A nanobody against a bacterial cupin, one side chain at a time

A phenylalanine juts from a strand near the start of the target, a cupin domain-containing protein from Pseudomonadota. Its ring belongs to a site made largely of strands and loops and dotted with glutamates. The binder is a nanobody. All structures and binding effects described here are predicted by computation, and none has been measured.

Target sequence: MIAPIPFDGPLPAPVEFRPPAERILGGDPVQRAWNLHASADGRFNSGIWEGAVGRWRVIFTESEFCHVLSGVIAVTGDDGSEHVFRAGDAFVSPAGFTGIWDVREPARKYYAVYE

Starting nanobody: QVQLQESGGGLVQAGGSLRLSCAASGGTISTLNMAWFRQAPGKAREFAAGIDRNGGDTDYEDSVKGRFTISRDNAKNTMYLQMNSLKPEDTAVYYCAASKRKKKLNKGQIRLYLYWGKGTQVTVSS

Predicted starting complex, target first:
Amino acid sequence: MIAPIPFDGPLPAPVEFRPPAERILGGDPVQRAWNLHASADGRFNSGIWEGAVGRWRVIFTESEFCHVLSGVIAVTGDDGSEHVFRAGDAFVSPAGFTGIWDVREPARKYYAVYE
Amino acid sequence: QVQLQESGGGLVQAGGSLRLSCAASGGTISTLNMAWFRQAPGKAREFAAGIDRNGGDTDYEDSVKGRFTISRDNAKNTMYLQMNSLKPEDTAVYYCAASKRKKKLNKGQIRLYLYWGKGTQVTVSS
């Protein structure tokens, strides 16, 4: 049976991970992800992400919608522009974005990714 | 759904070799991008090696490049990691992972791997 998937229920065990070492610019950016839904073809994924304080280089190949629930995330593009996102903020990281994520306070977000 | 099972871990002396296997059941790996990740004691999981669904595009974490070789045999529904010149810092639980996404995932996209094995311990003694 196909039904809505609430994000506020019990969560499975997360995947806990770090960016590749060569991409880490500061801190120890340990992350957790709960991938709560994937479409049958794998093109759409959605879930919850948490990140510890840290700073690392990102290379995104998919568009990603983010809704920040808590913490502070600063995102700097390769053009040097900086955007700071806090609880309640939403943004899209478009496919092809490269730059730096700087988690300044431990953060939690909802995400949806499309390729 | 696809289930992944690692094997081939164990205790080996520094400088030695091991070959890890990741056997799949409940589905075929021929449509999956796959990778090996490792988790040292007290640390988060990190990328070790990745391979696209066709076997033609591989990627390695810098510290294992030249020592580890990822490969796949779609007819046997199995992915492999040949680990040579092992060092004590290679000690970790090794996990195989897979993604249905069409594009090969880069080494920073661990969140997009949705199928995971339970892991196999590799211990490298000095």

Residues are numbered sequentially along each chain, without an antibody numbering scheme. The phenylalanine is the target's F17. At the outset, the binder's framework residue R45 makes backbone hydrogen bonds with target E16 and R18 on either side of it. Most other contacts come from CDR3, the binder's third variable loop, which is rich in lysine and arginine. Every change below falls in that loop and is made on the running best.

The first trial, K102R, ranks higher than the start and becomes the running best. Both residues hydrogen bond to target E115 through the backbone, and the arginine also comes near the like-charged target R43. Neither contact explains the gain, though the binder's R101 acquires a hydrogen bond to the backbone of R43, so the benefit may be indirect.

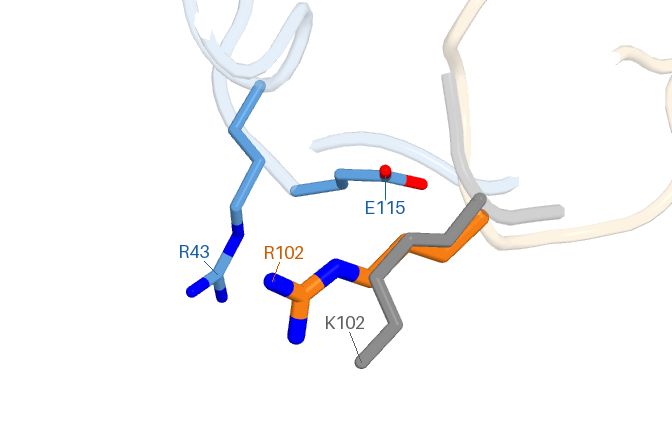
K102R beside target R43 and E115, with the old side chain in gray, the new one in orange and target residues in blue. The close-ups each come from a single predicted structure, whose polar contacts are dashed; the text goes by what most predictions agree on, which may be fewer bonds.

Q109R ranks far lower and is dropped. The glutamine hydrogen bonds to target T61 and E62, whereas the arginine forms salt bridges with E62 and E64. Those look attractive, but the bonding to T61 is gone, including a hydrogen bond from the binder's K103. The longer, charged side chain probably disturbs a polar arrangement that glutamine fits.

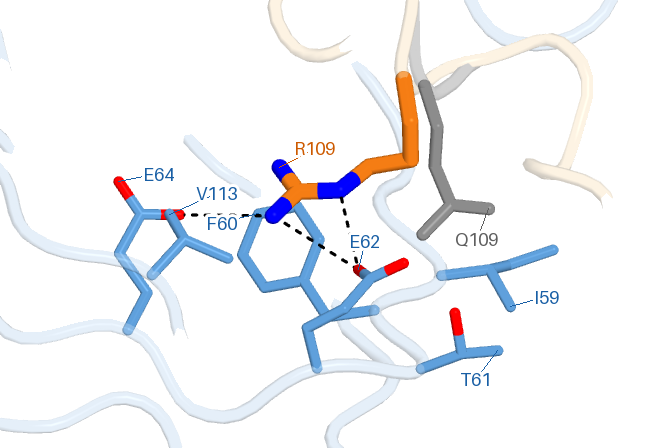
Q109R with target I59, F60, T61, E62, E64 and V113.

With R102S, the design ranks lower, so arginine stays. Serine keeps the backbone hydrogen bond to target E115, adds one from its hydroxyl and avoids the like charge of R43. These local contacts do not explain the drop. Farther off, the binder's R45 loses touch with target F17.

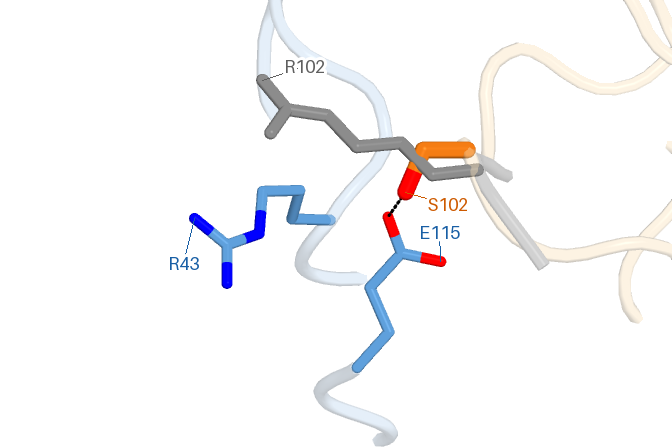
R102S with target R43 and E115.

K100R is expected to hurt and is not kept. Both side chains hydrogen bond to the backbone of target A40, but only lysine rests against G42. Arginine's broad tip may fit this loop less well, despite carrying the same charge.

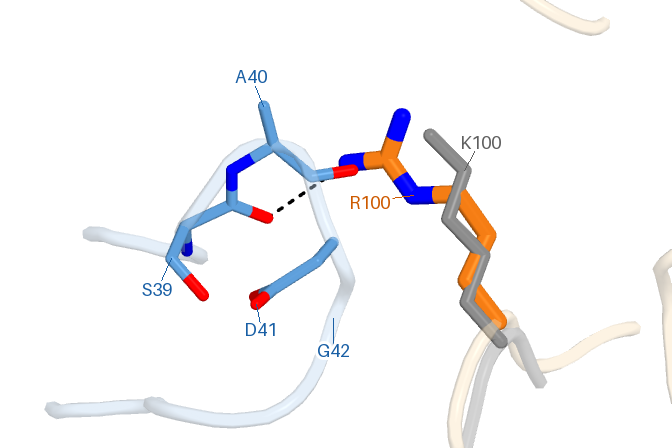
K100R with target S39, A40, D41 and G42.

Next comes I110F, which ranks higher and is carried forward. Isoleucine touches only target F17 in the running best, while phenylalanine also reaches Q31 and A33. The binder's framework residues F37 and W116 now meet F17 too. The larger ring appears to complete an aromatic cluster, burying nonpolar surface between loop, framework and target.

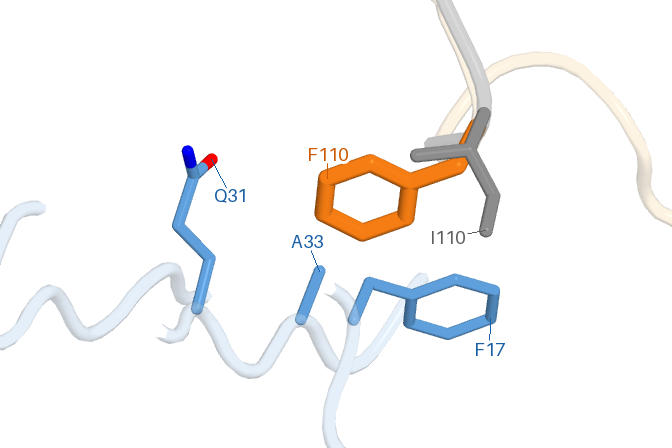
I110F with target F17, Q31 and A33.

K100T ranks lower, and lysine remains. The lysine hydrogen bonds to the backbone of target A40 and here lies against D41, but threonine only grazes that loop. The binder's R111 and L114 also lose contacts with target N35. Taken with the arginine result, this suggests that the position suits a side chain both long and slender.

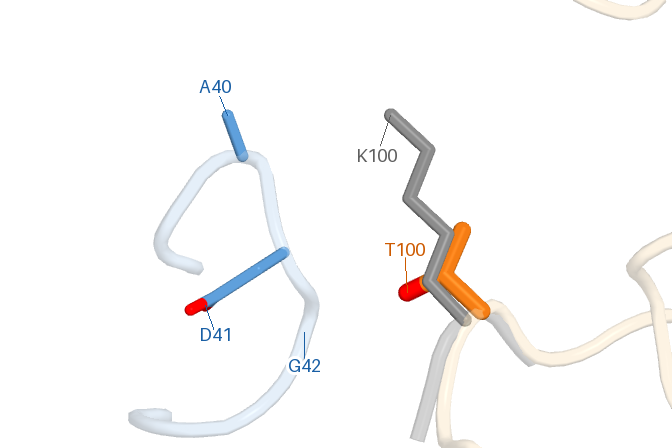
K100T with target A40, D41 and G42.

R101S is expected to hurt greatly and is discarded. Arginine hydrogen bonds to the backbone of target G42 and lies along E115, forming a salt bridge with it. Serine manages only a hydrogen bond to E115. Losing both reach and positive charge beside an acidic patch is the likely cost.

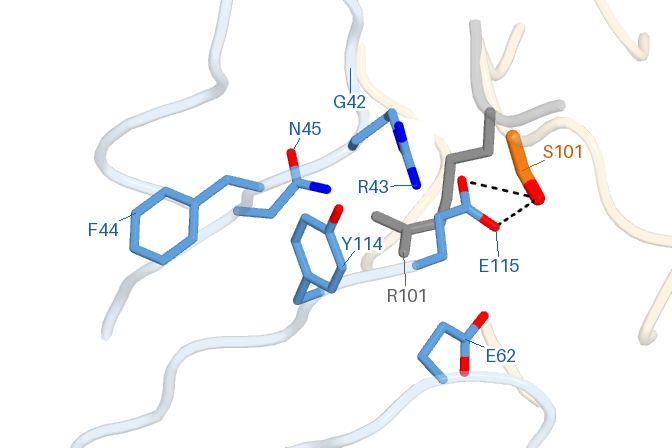
R101S with target G42, R43, F44, N45, E62, Y114 and E115.

After R111G, the design ranks far lower, so the running best stands. The arginine lies against target A33 and Y111 and forms a salt bridge with E64, despite the nearby positive charge of K109. With glycine, the binder cannot be placed reliably, leaving no new contacts to read. Removing an anchor and making the loop more flexible could both contribute.

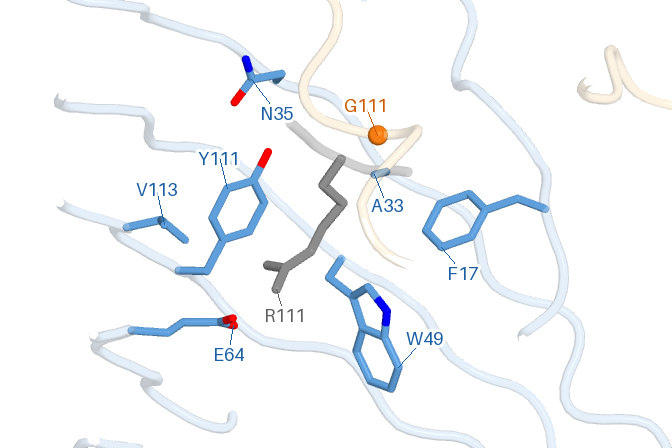
R111G with target F17, A33, N35, W49, E64, Y111 and V113.

K107A ranks about the same and is not adopted. Alanine keeps the contact with target P20 but gives up the salt bridge to E22. That ion pair seems to add little, as often happens when water competes for the charges.

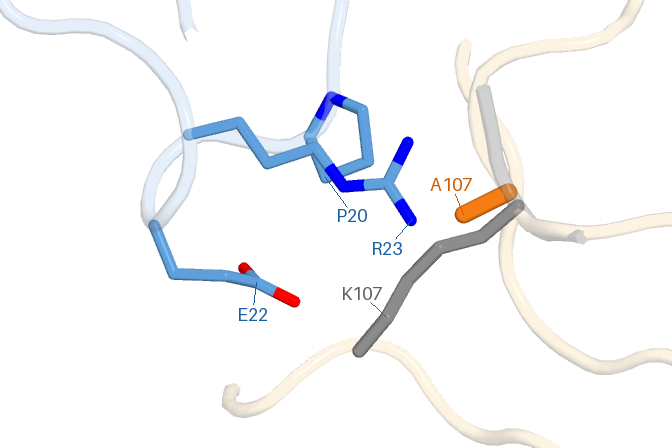
K107A with target P20, E22 and R23.

For F110V, the ranking is far lower, and phenylalanine is retained. Valine still touches target F17 but falls short of Q31 and A33, and the binder's F37 and W116 lose their contacts with F17. Both branched aliphatic residues thus trail the ring, which suggests that being hydrophobic is not enough without the size and shape to fill this space.

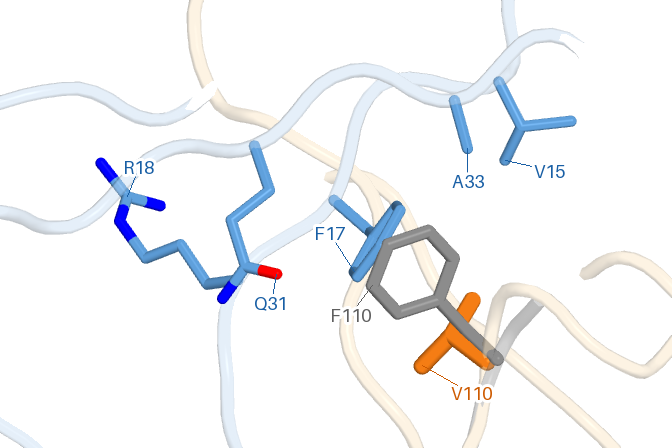
F110V with target V15, F17, R18, Q31 and A33.

L112S is expected to make little difference, and leucine stays. The leucine only brushes target N45, E62 and V113, while serine hydrogen bonds to E62. A light nonpolar contact and a small polar one seem about equally acceptable here.

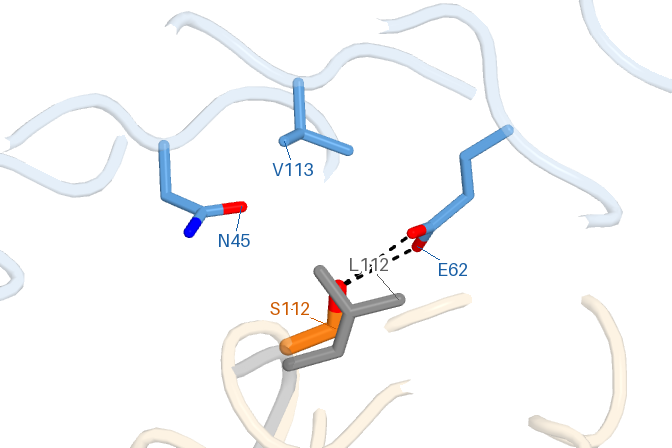
L112S with target N45, E62 and V113.

L114S ranks lower and is set aside. This leucine sits against target N35, whereas serine loses that contact and scarcely reaches A38. Leucine's bulk probably covers surface that serine leaves open.

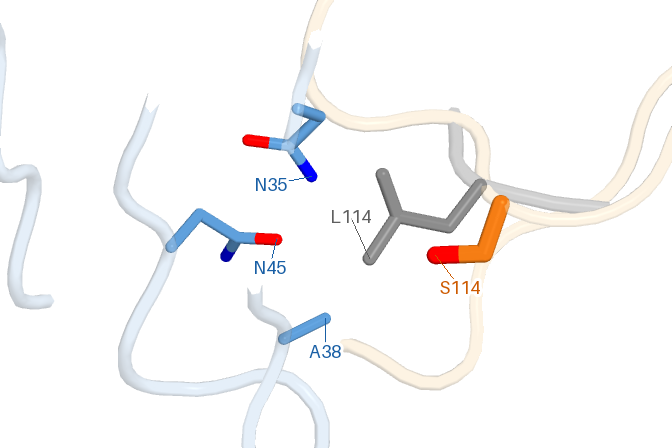
L114S with target N35, A38 and N45.

The change L112E is expected to hurt badly and is not carried forward. Leucine's light contacts with target N45, E62 and V113 give way to a complex too uncertain to interpret. Since neutral serine is tolerated, a plausible cause is repulsion between the new carboxylate and target E62.

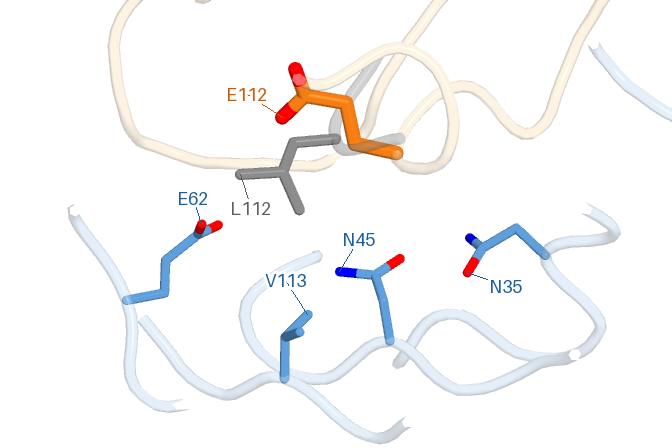
L112E with target N35, N45, E62 and V113.

N106D ranks higher and joins the running best. Asparagine hydrogen bonds to target R23 and the backbone of I59. Aspartate, nearly identical in shape, forms a salt bridge with R23 and rests against I59. The gain probably comes from placing a negative charge at a locally positive spot. The binder's R101 also shifts, trading its salt bridge with target E115 for hydrogen bonds to N45 and the backbone of V113.

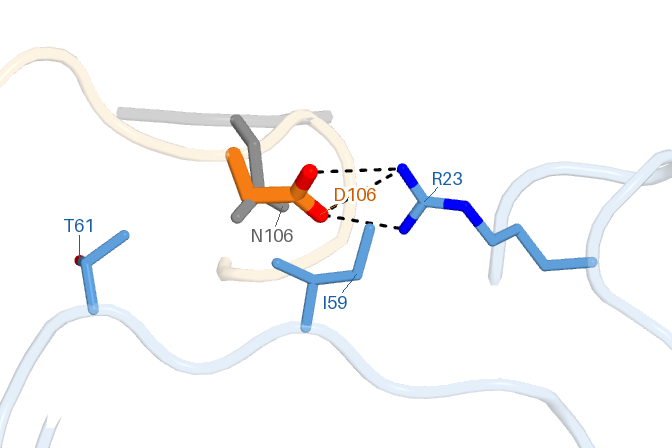
N106D with target R23, I59 and T61.

R101S, made now on the design carrying D106, again ranks far lower and is dropped. Here the arginine hydrogen bonds to target N45 and the backbones of R43 and V113, and lies against R43, E62 and E115. Serine once more offers just a hydrogen bond to E115. Because the penalty persists without the arginine's salt bridge, reach and hydrogen bonding likely matter alongside charge.

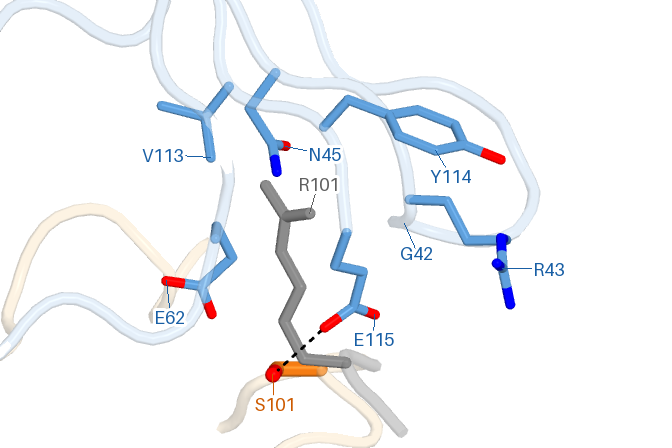
R101S with target G42, R43, N45, E62, V113, Y114 and E115.

The best design overall carries K102R, I110F and N106D. It ranks far higher than the start, and its interface is predicted with confidence.

Final nanobody: QVQLQESGGGLVQAGGSLRLSCAASGGTISTLNMAWFRQAPGKAREFAAGIDRNGGDTDYEDSVKGRFTISRDNAKNTMYLQMNSLKPEDTAVYYCAASKRRKKLDKGQFRLYLYWGKGTQVTVSS

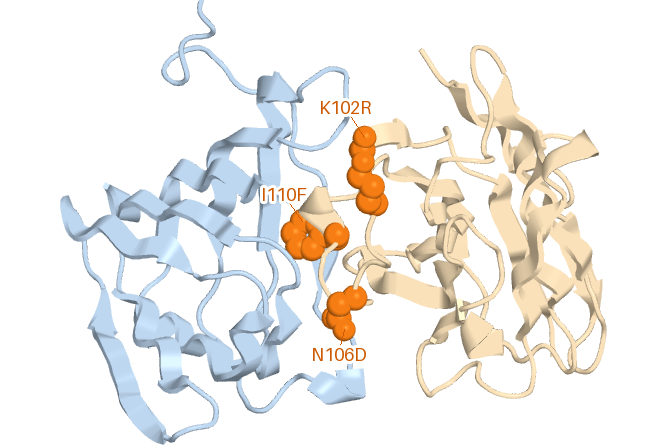
The whole final complex, with the target in pale blue, the binder in pale orange and the side chains that differ from the start as orange spheres.

Against this target, the predictions favor a large aromatic residue at binder position 110, covering target F17, Q31 and A33 with framework F37 and W116 alongside. They favor arginine at 101, reaching toward target N45 and E115, and at 111, spanning target Y111 and E64. Around these anchors, the binder does best with aspartate at 106 facing target R23, neutral glutamine at 109 by target T61, lysine at 100 along the target's A40 loop and leucine at 114 over target N35. Arginine is preferred at 102, for reasons the contacts leave unclear.

Binder position 107 tolerates alanine, and 112 tolerates serine. The predictions argue against shrinking the anchors, putting an acid at 112 beside target E62, or using arginine at 109 simply because glutamates lie nearby. Charge is expected to help where the side chain carrying it also fits.